Biochemist: The target is methionine--tRNA ligase, possibly just one domain of it, and the binder is a nanobody, numbered sequentially along its chain.

Target sequence: MISIDEFGKVELRVATITAAEAHPNADRLVVLSVDLGDEQRQLVAGIRAHYTMEELVGRQIVVVANLQPAKLRGVESQGMLLAATDASSGGVIVLSPEKQVAPGSKVS

Starting nanobody: QVQLQESGGGLVQAGGSLRLSCAASGSIFRTYDMGWYRQAPGKEREFVAAISTDGSTYYRDSVKGRFTISRDNAKNTVYLQMNSLKPEDTAVYYCAAEYEELPPGEGYWGQGTQVTVSS

Where is the site?

Structural biologist: It spans the target's P24 to L29 loop, loop residues H50 and R73, and strand residues including A45, G46, L72, M80 and V92. Every structure and binding effect here is computed, not measured.

Biochemist: Tag the nanobody variant D33->N + E98->R + E101->N + P104->T as better, worse or a tie.

Structural biologist: Far worse, in the prediction, so the start remains the reference, our best design so far. Binder D33 in CDR1 and E98 in CDR3 form salt bridges with target R73, while E101 pairs with target R28 and P104 rests on target L29. Removing acids and adding arginine probably suits this basic patch poorly.

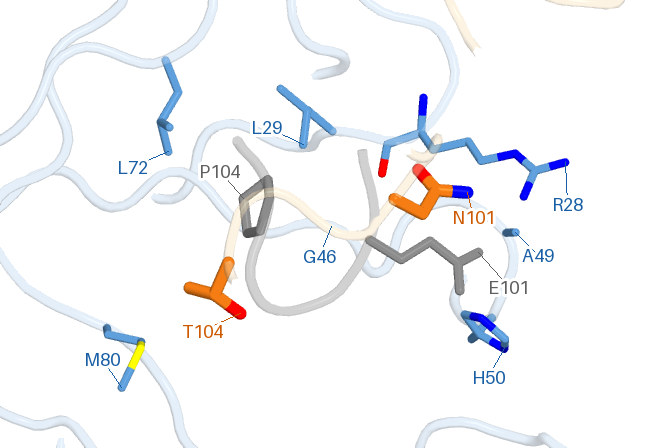
P104->T + E101->N overlaid on the reference pose near target R28, L29 and H50, with old side chains gray, new ones orange and target residues blue. Throughout, dashed lines are the polar contacts of just the one model drawn; the text follows the consensus of the predictions, so the two can differ.

Biochemist: With A50->Q + Y58->F + E100->Y, is binding tightened or loosened?

Structural biologist: Greatly loosened, as modelled. In the reference, CDR2's A50 touches target R73 and Y58 lines target N25 to D27. CDR3's E100 hydrogen-bonds to that loop's backbone and pairs with target R73. The variant has no reliable placement, so the cause is unclear.

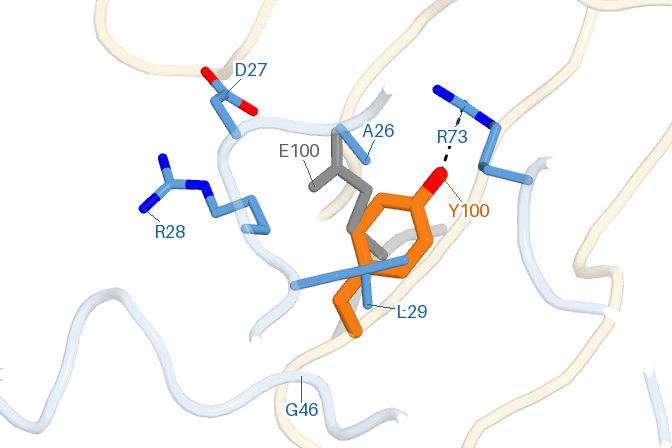
E100->Y beside target D27, R28, L29 and R73.

Biochemist: Would E100->Q + E101->N be an upgrade?

Structural biologist: No, a predicted downgrade. Amides can still hydrogen-bond but cannot keep these acids' salt bridges to target R73 and R28. That may matter, though the new contacts are uncertain.

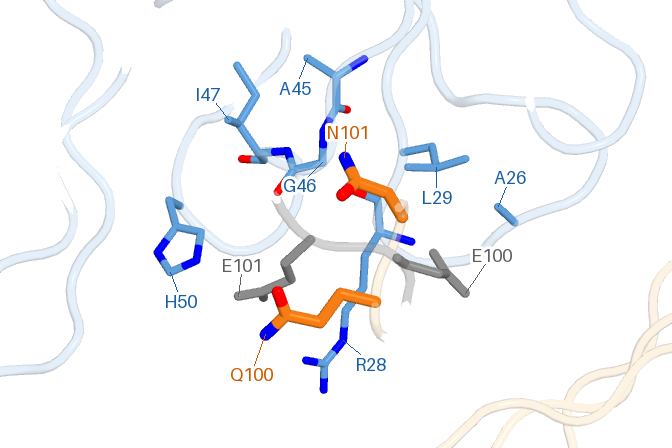
E100->Q + E101->N overlaid on the reference pose near target R28, L29 and H50.

Biochemist: Good or bad for binding: Y58->V + L102->Y?

Structural biologist: Neither, by the prediction, so the reference stays. At CDR3 position 102, leucine touches target G46, I47 and V92; tyrosine keeps V92 and hydrogen-bonds to the target backbone at G46, L81 and A83. The smaller binder V58 retains only target N25, so gains and losses may cancel.

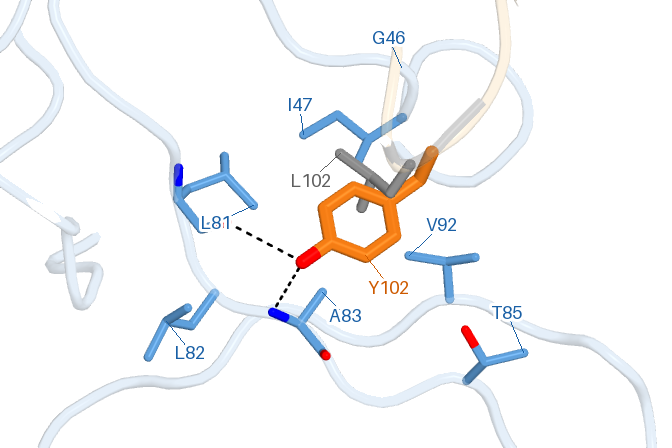
L102->Y among target G46, L81, A83 and V92.

Biochemist: Is binding impaired by A50->M + S56->N + E100->Y + L102->I?

Structural biologist: Yes, severely, in the model. Binder A50 and E100 both adjoin target R73, so bulkier replacements might crowd it. But S56, near target D27, and L102, against target V92, change too, and no trustworthy pose separates their effects.

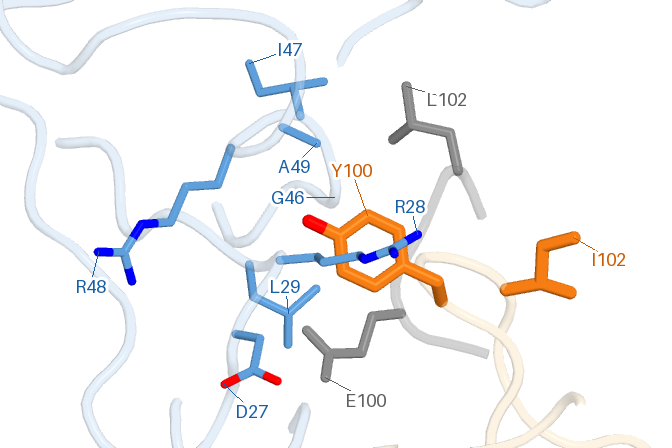
E100->Y + L102->I overlaid on the reference pose near target R28, L29 and I47.

Biochemist: Say whether E100->K + P104->F hurts or helps.

Structural biologist: It is expected to hurt. Lysine puts a positive charge where glutamate pairs with target R73, and phenylalanine replaces a rigid proline against target L29. Repulsion is plausible, although the variant's placement is unresolved.

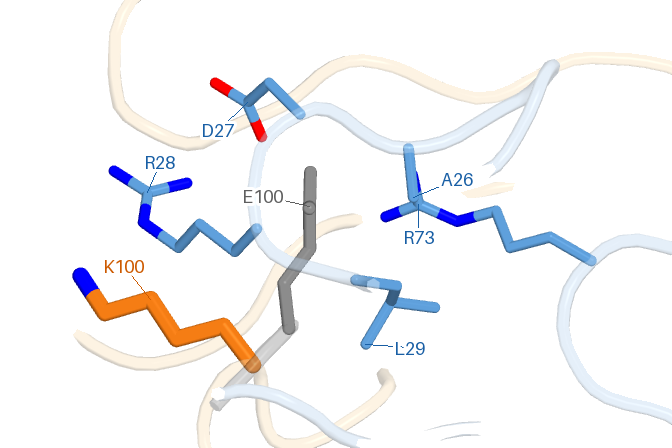
E100->K near target D27, R28 and R73.

Biochemist: Better, worse or a tie: Y59->S + E100->Q + E101->Y + L102->G?

Structural biologist: Worse, as computed. Binder Y59 only grazes target N25, but the CDR3 swaps remove the acids facing target R73 and R28 and the leucine against target V92. Without a dependable pose, the blame stays shared.

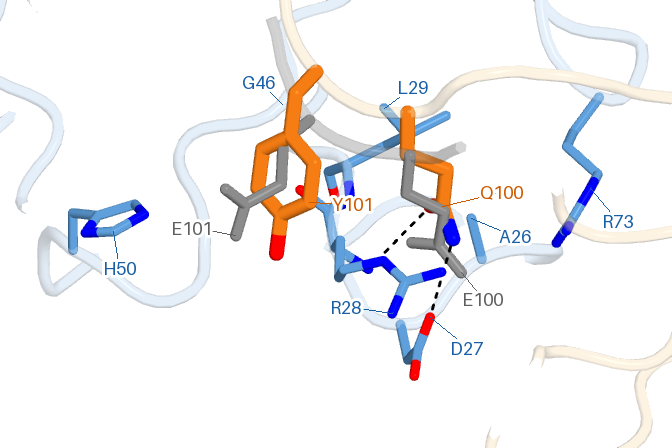
E100->Q + E101->Y near target R28, H50 and R73.

Biochemist: Does S56->R + E100->D tighten or loosen binding?

Structural biologist: It tightens predicted binding, and this becomes the reference. In CDR2, S56 hardly reaches target D27, whereas arginine forms a salt bridge with it. The shorter binder D100 gives up a backbone hydrogen bond to target L29, but eases away from target D27's charge and pairs with both target R28 and R73. Better charge matching at either position could explain it.

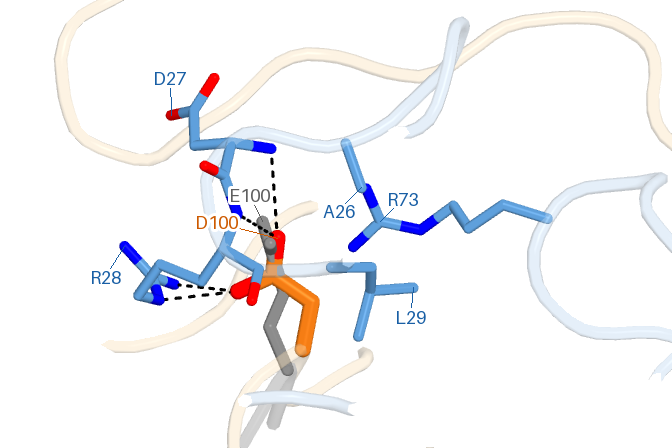
E100->D beside target D27, R28 and R73.

Biochemist: Suppose someone swaps in D33->L + Y59->F. An upgrade?

Structural biologist: No, a steep predicted downgrade, with no credible pose. Leucine cannot replace binder D33's salt bridge to target R73. Since Y59 is marginal at target N25, I suspect the lost acid, though the step doesn't isolate it.

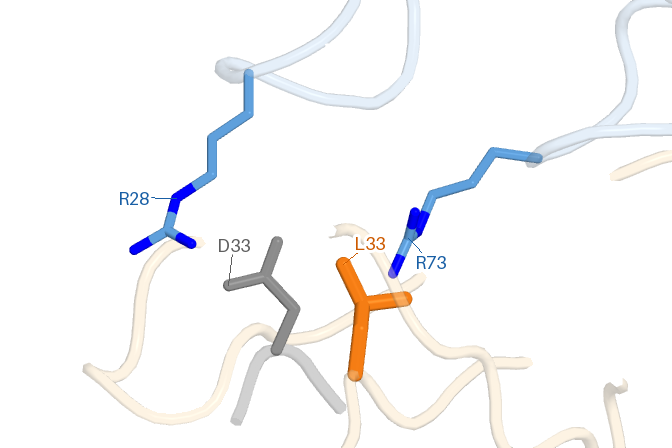
D33->L near target R28 and R73.

Biochemist: Is S52->G + R56->Y good or bad?

Structural biologist: Very bad, the model suggests. Binder S52 hydrogen-bonds to target D27 and R56 pairs with its charge. Losing both may unsettle CDR2, but the new contacts can't be read reliably.

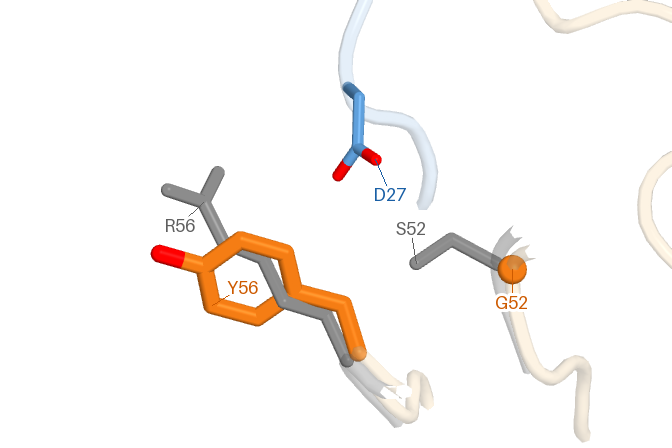
S52->G + R56->Y overlaid on the reference pose beside target D27.

Biochemist: Does D100->H + E101->A impair binding?

Structural biologist: Yes, heavily, as predicted. Both binder acids pair with target R28, and D100 also with target R73. Histidine and alanine presumably offer too little in return; the variant finds no convincing position.

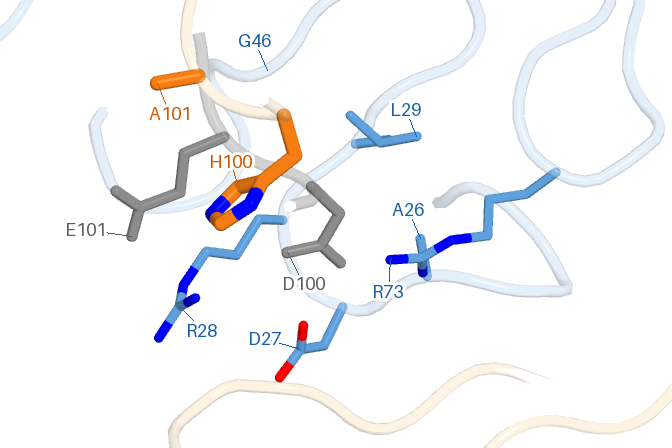
D100->H + E101->A near target R28, L29 and R73.

Biochemist: Does S52->W + D54->S + Y59->M + E98->N hurt or help?

Structural biologist: It hurts predicted binding badly. Tryptophan may not fit where the small binder S52 meets target D27, and asparagine cannot keep E98's salt bridge to target R73. With the pose uncertain and other swaps present, both are inferences.

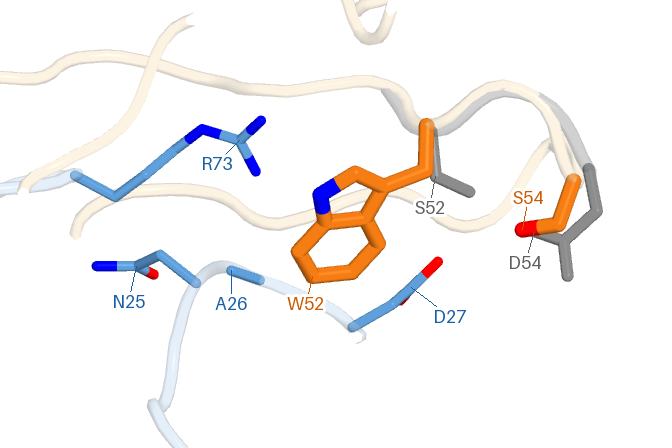
S52->W + D54->S overlaid on the reference pose near target N25, D27 and R73.

Biochemist: How would you tag D54->E + R56->K + D100->E: better, worse or a tie?

Structural biologist: A predicted tie, so the reference holds. Every charge is conserved. Binder K56 loses the salt bridge to target D27 and E100 the one to target R28, but E54 now reaches that arginine, perhaps compensating.

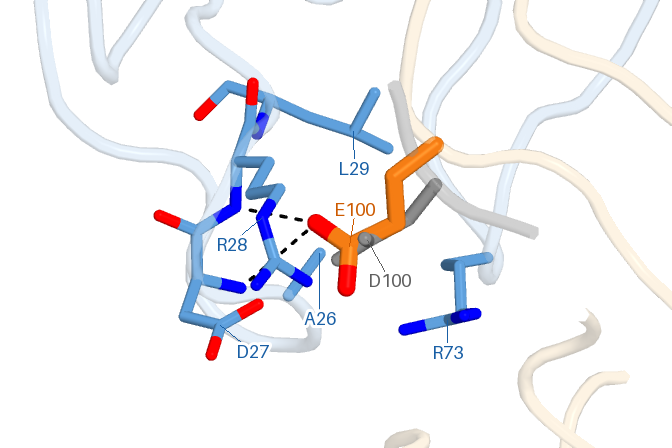
D100->E beside target D27, R28, L29 and R73.

Biochemist: With Y58->F + D100->L + P104->I, is binding tighter or looser?

Structural biologist: Tighter, by the look of the prediction, and all three swaps enter the reference. Binder L100 trades aspartate's salt bridges and hydrogen bonds for packing against target L29 and R73, so an acid isn't required there. F58 loses the hydroxyl's bond to target D27 but lies along target P24 to D27. I104 has no lasting contact, where proline touches target L72. Nonpolar fit may outweigh the polar losses.

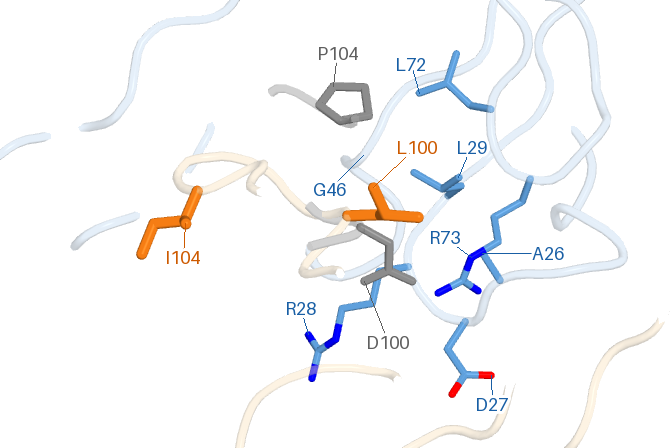
D100->L + P104->I near target L29, L72 and R73.

Biochemist: Would swapping in D54->N + Y99->L + L102->G + G105->F be an upgrade?

Structural biologist: Yes, a modelled upgrade, and the new reference. Binder G105 makes no stable contact, whereas phenylalanine nestles against target L29, A45, G46 and L72. G102 keeps the backbone hydrogen bond to target G46, and binder P103 and I104 now reach target A83 and M80. N54 removes an acid near target D27, while L99 only brushes target R28. Binder R56 and E101 lose their salt bridges, so covering the hydrophobic patch plausibly repays that, though no swap is isolated.

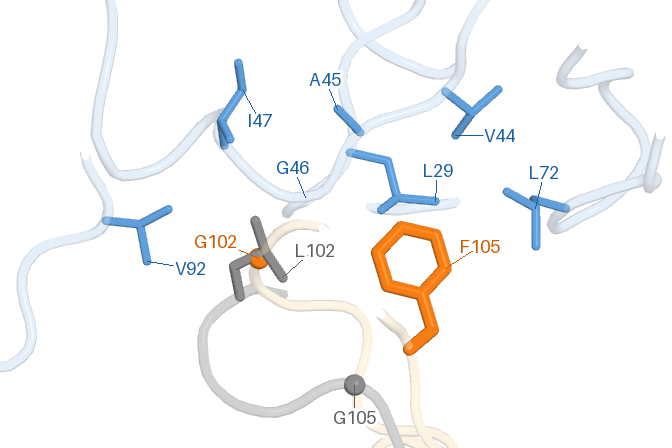
L102->G + G105->F among target L29, A45, G46 and L72.

Biochemist: Good or bad: F58->N + E101->D + G102->L?

Structural biologist: Very bad, as computed. Binder N58 keeps target N25 but loses the ring's contacts with A26 and D27. D101 exchanges target H50 for a salt bridge to R28. L102 regains target V92, while binder P103 and I104 leave target A83 and M80. The lost packing probably outweighs the gains.

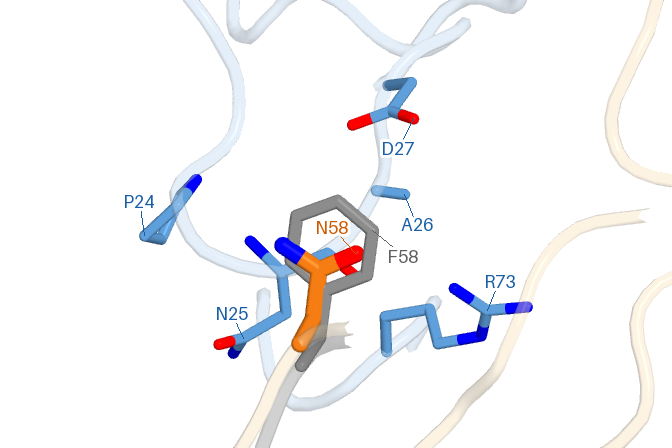
F58->N beside target N25, A26 and D27.

Biochemist: Is binding impaired by A50->S + F58->Y + L100->D + F105->I?

Structural biologist: Yes, in the prediction. Binder S50 and Y58 add hydrogen bonds to target N25 and D27, and D100 pairs with target R73. Yet positions 50 and 100 stop packing against that arginine, and I105 misses target G46. The extra polar bonds apparently don't make up for it.

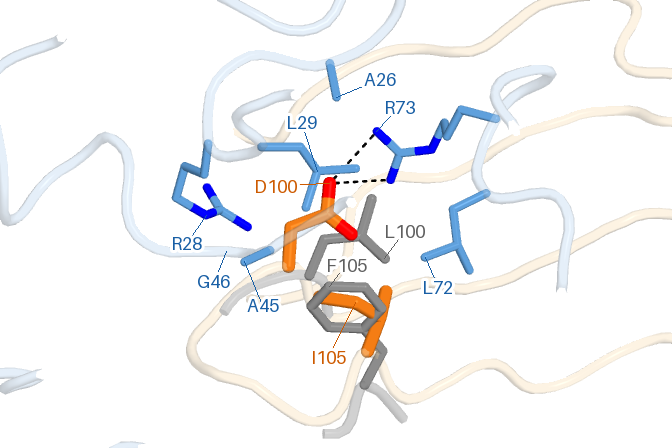
L100->D + F105->I near target L29, A45, L72 and R73.

Biochemist: Say whether N54->G + L100->F + F105->D helps or hurts.

Structural biologist: It hurts, according to the model. Binder D105 abandons the patch around target L29 and L72, as expected of a charge facing nonpolar surface. F100 keeps leucine's partners and adds target A26, but binder D33 loses its salt bridge to target R73. Position 54 is peripheral either way.

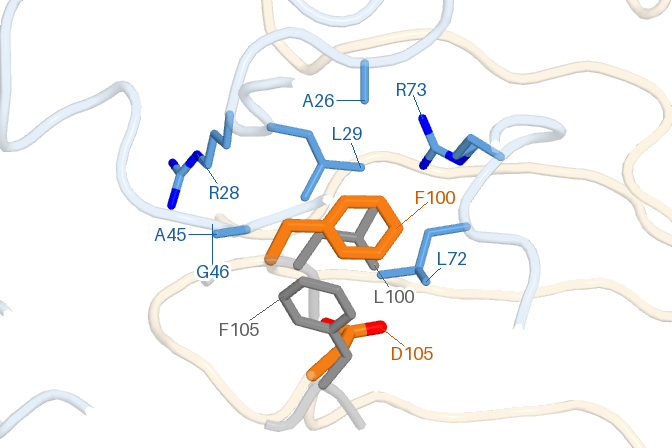
L100->F + F105->D near target A26, L29, L72 and R73.

Biochemist: Tag F58->I + L99->W: better, worse or a tie.

Structural biologist: Worse, as predicted. Binder I58 loses the ring's contact with target D27, and W99 finds no steady partner. Binder D33 shifts from target R73 to R28, and I104 leaves target M80. New salt bridges to target K71 and D27 seem not to compensate.

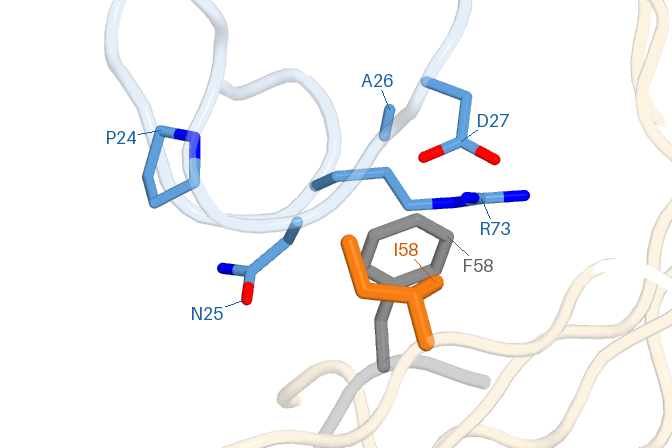
F58->I beside target N25, A26 and D27.

Biochemist: Which design is best overall?

Structural biologist: The one carrying D54->N + S56->R + Y58->F + Y99->L + E100->L + L102->G + P104->I + G105->F. Its predicted binding is far better than the start's, with moderate confidence in the interface.

Its sequence: QVQLQESGGGLVQAGGSLRLSCAASGSIFRTYDMGWYRQAPGKEREFVAAISTNGRTFYRDSVKGRFTISRDNAKNTVYLQMNSLKPEDTAVYYCAAELLEGPIFEGYWGQGTQVTVSS

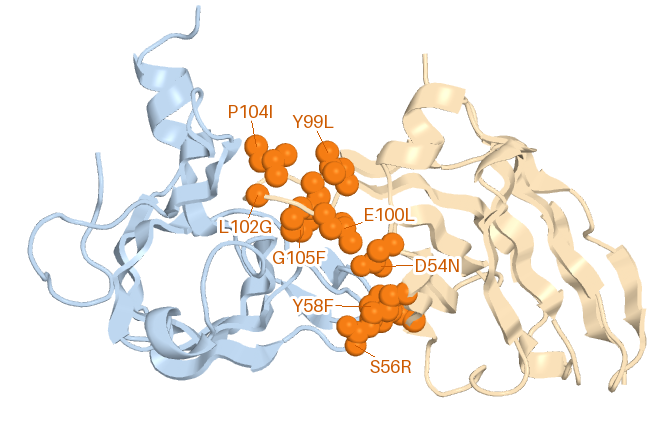
The whole final complex, with the target pale blue, the binder pale orange and side chains that differ from the start as orange spheres.

Biochemist: So what does this target want from a binder?

Structural biologist: The predictions favor surrounding target R73 with acids at binder 33 and 98 and packing from framework F47, a small A50 and L100. They favor an aromatic ring at binder 58 along target N25 to D27, and phenylalanine at 105 on the target's L29, A45 and L72 patch. In that setting, binder G102 bonds to target G46 through its backbone, with nonpolar P103 and I104 against target A83 and M80, and E101 hydrogen-bonding to target H50.

Because the swaps come in groups, each preference is an inference. The predictions argue against removing the acids at binder 33, 98 or 101, adding bulk at 50 or 52, putting lysine or an aromatic ring at 100, a small polar residue at 58, or an acid at 105.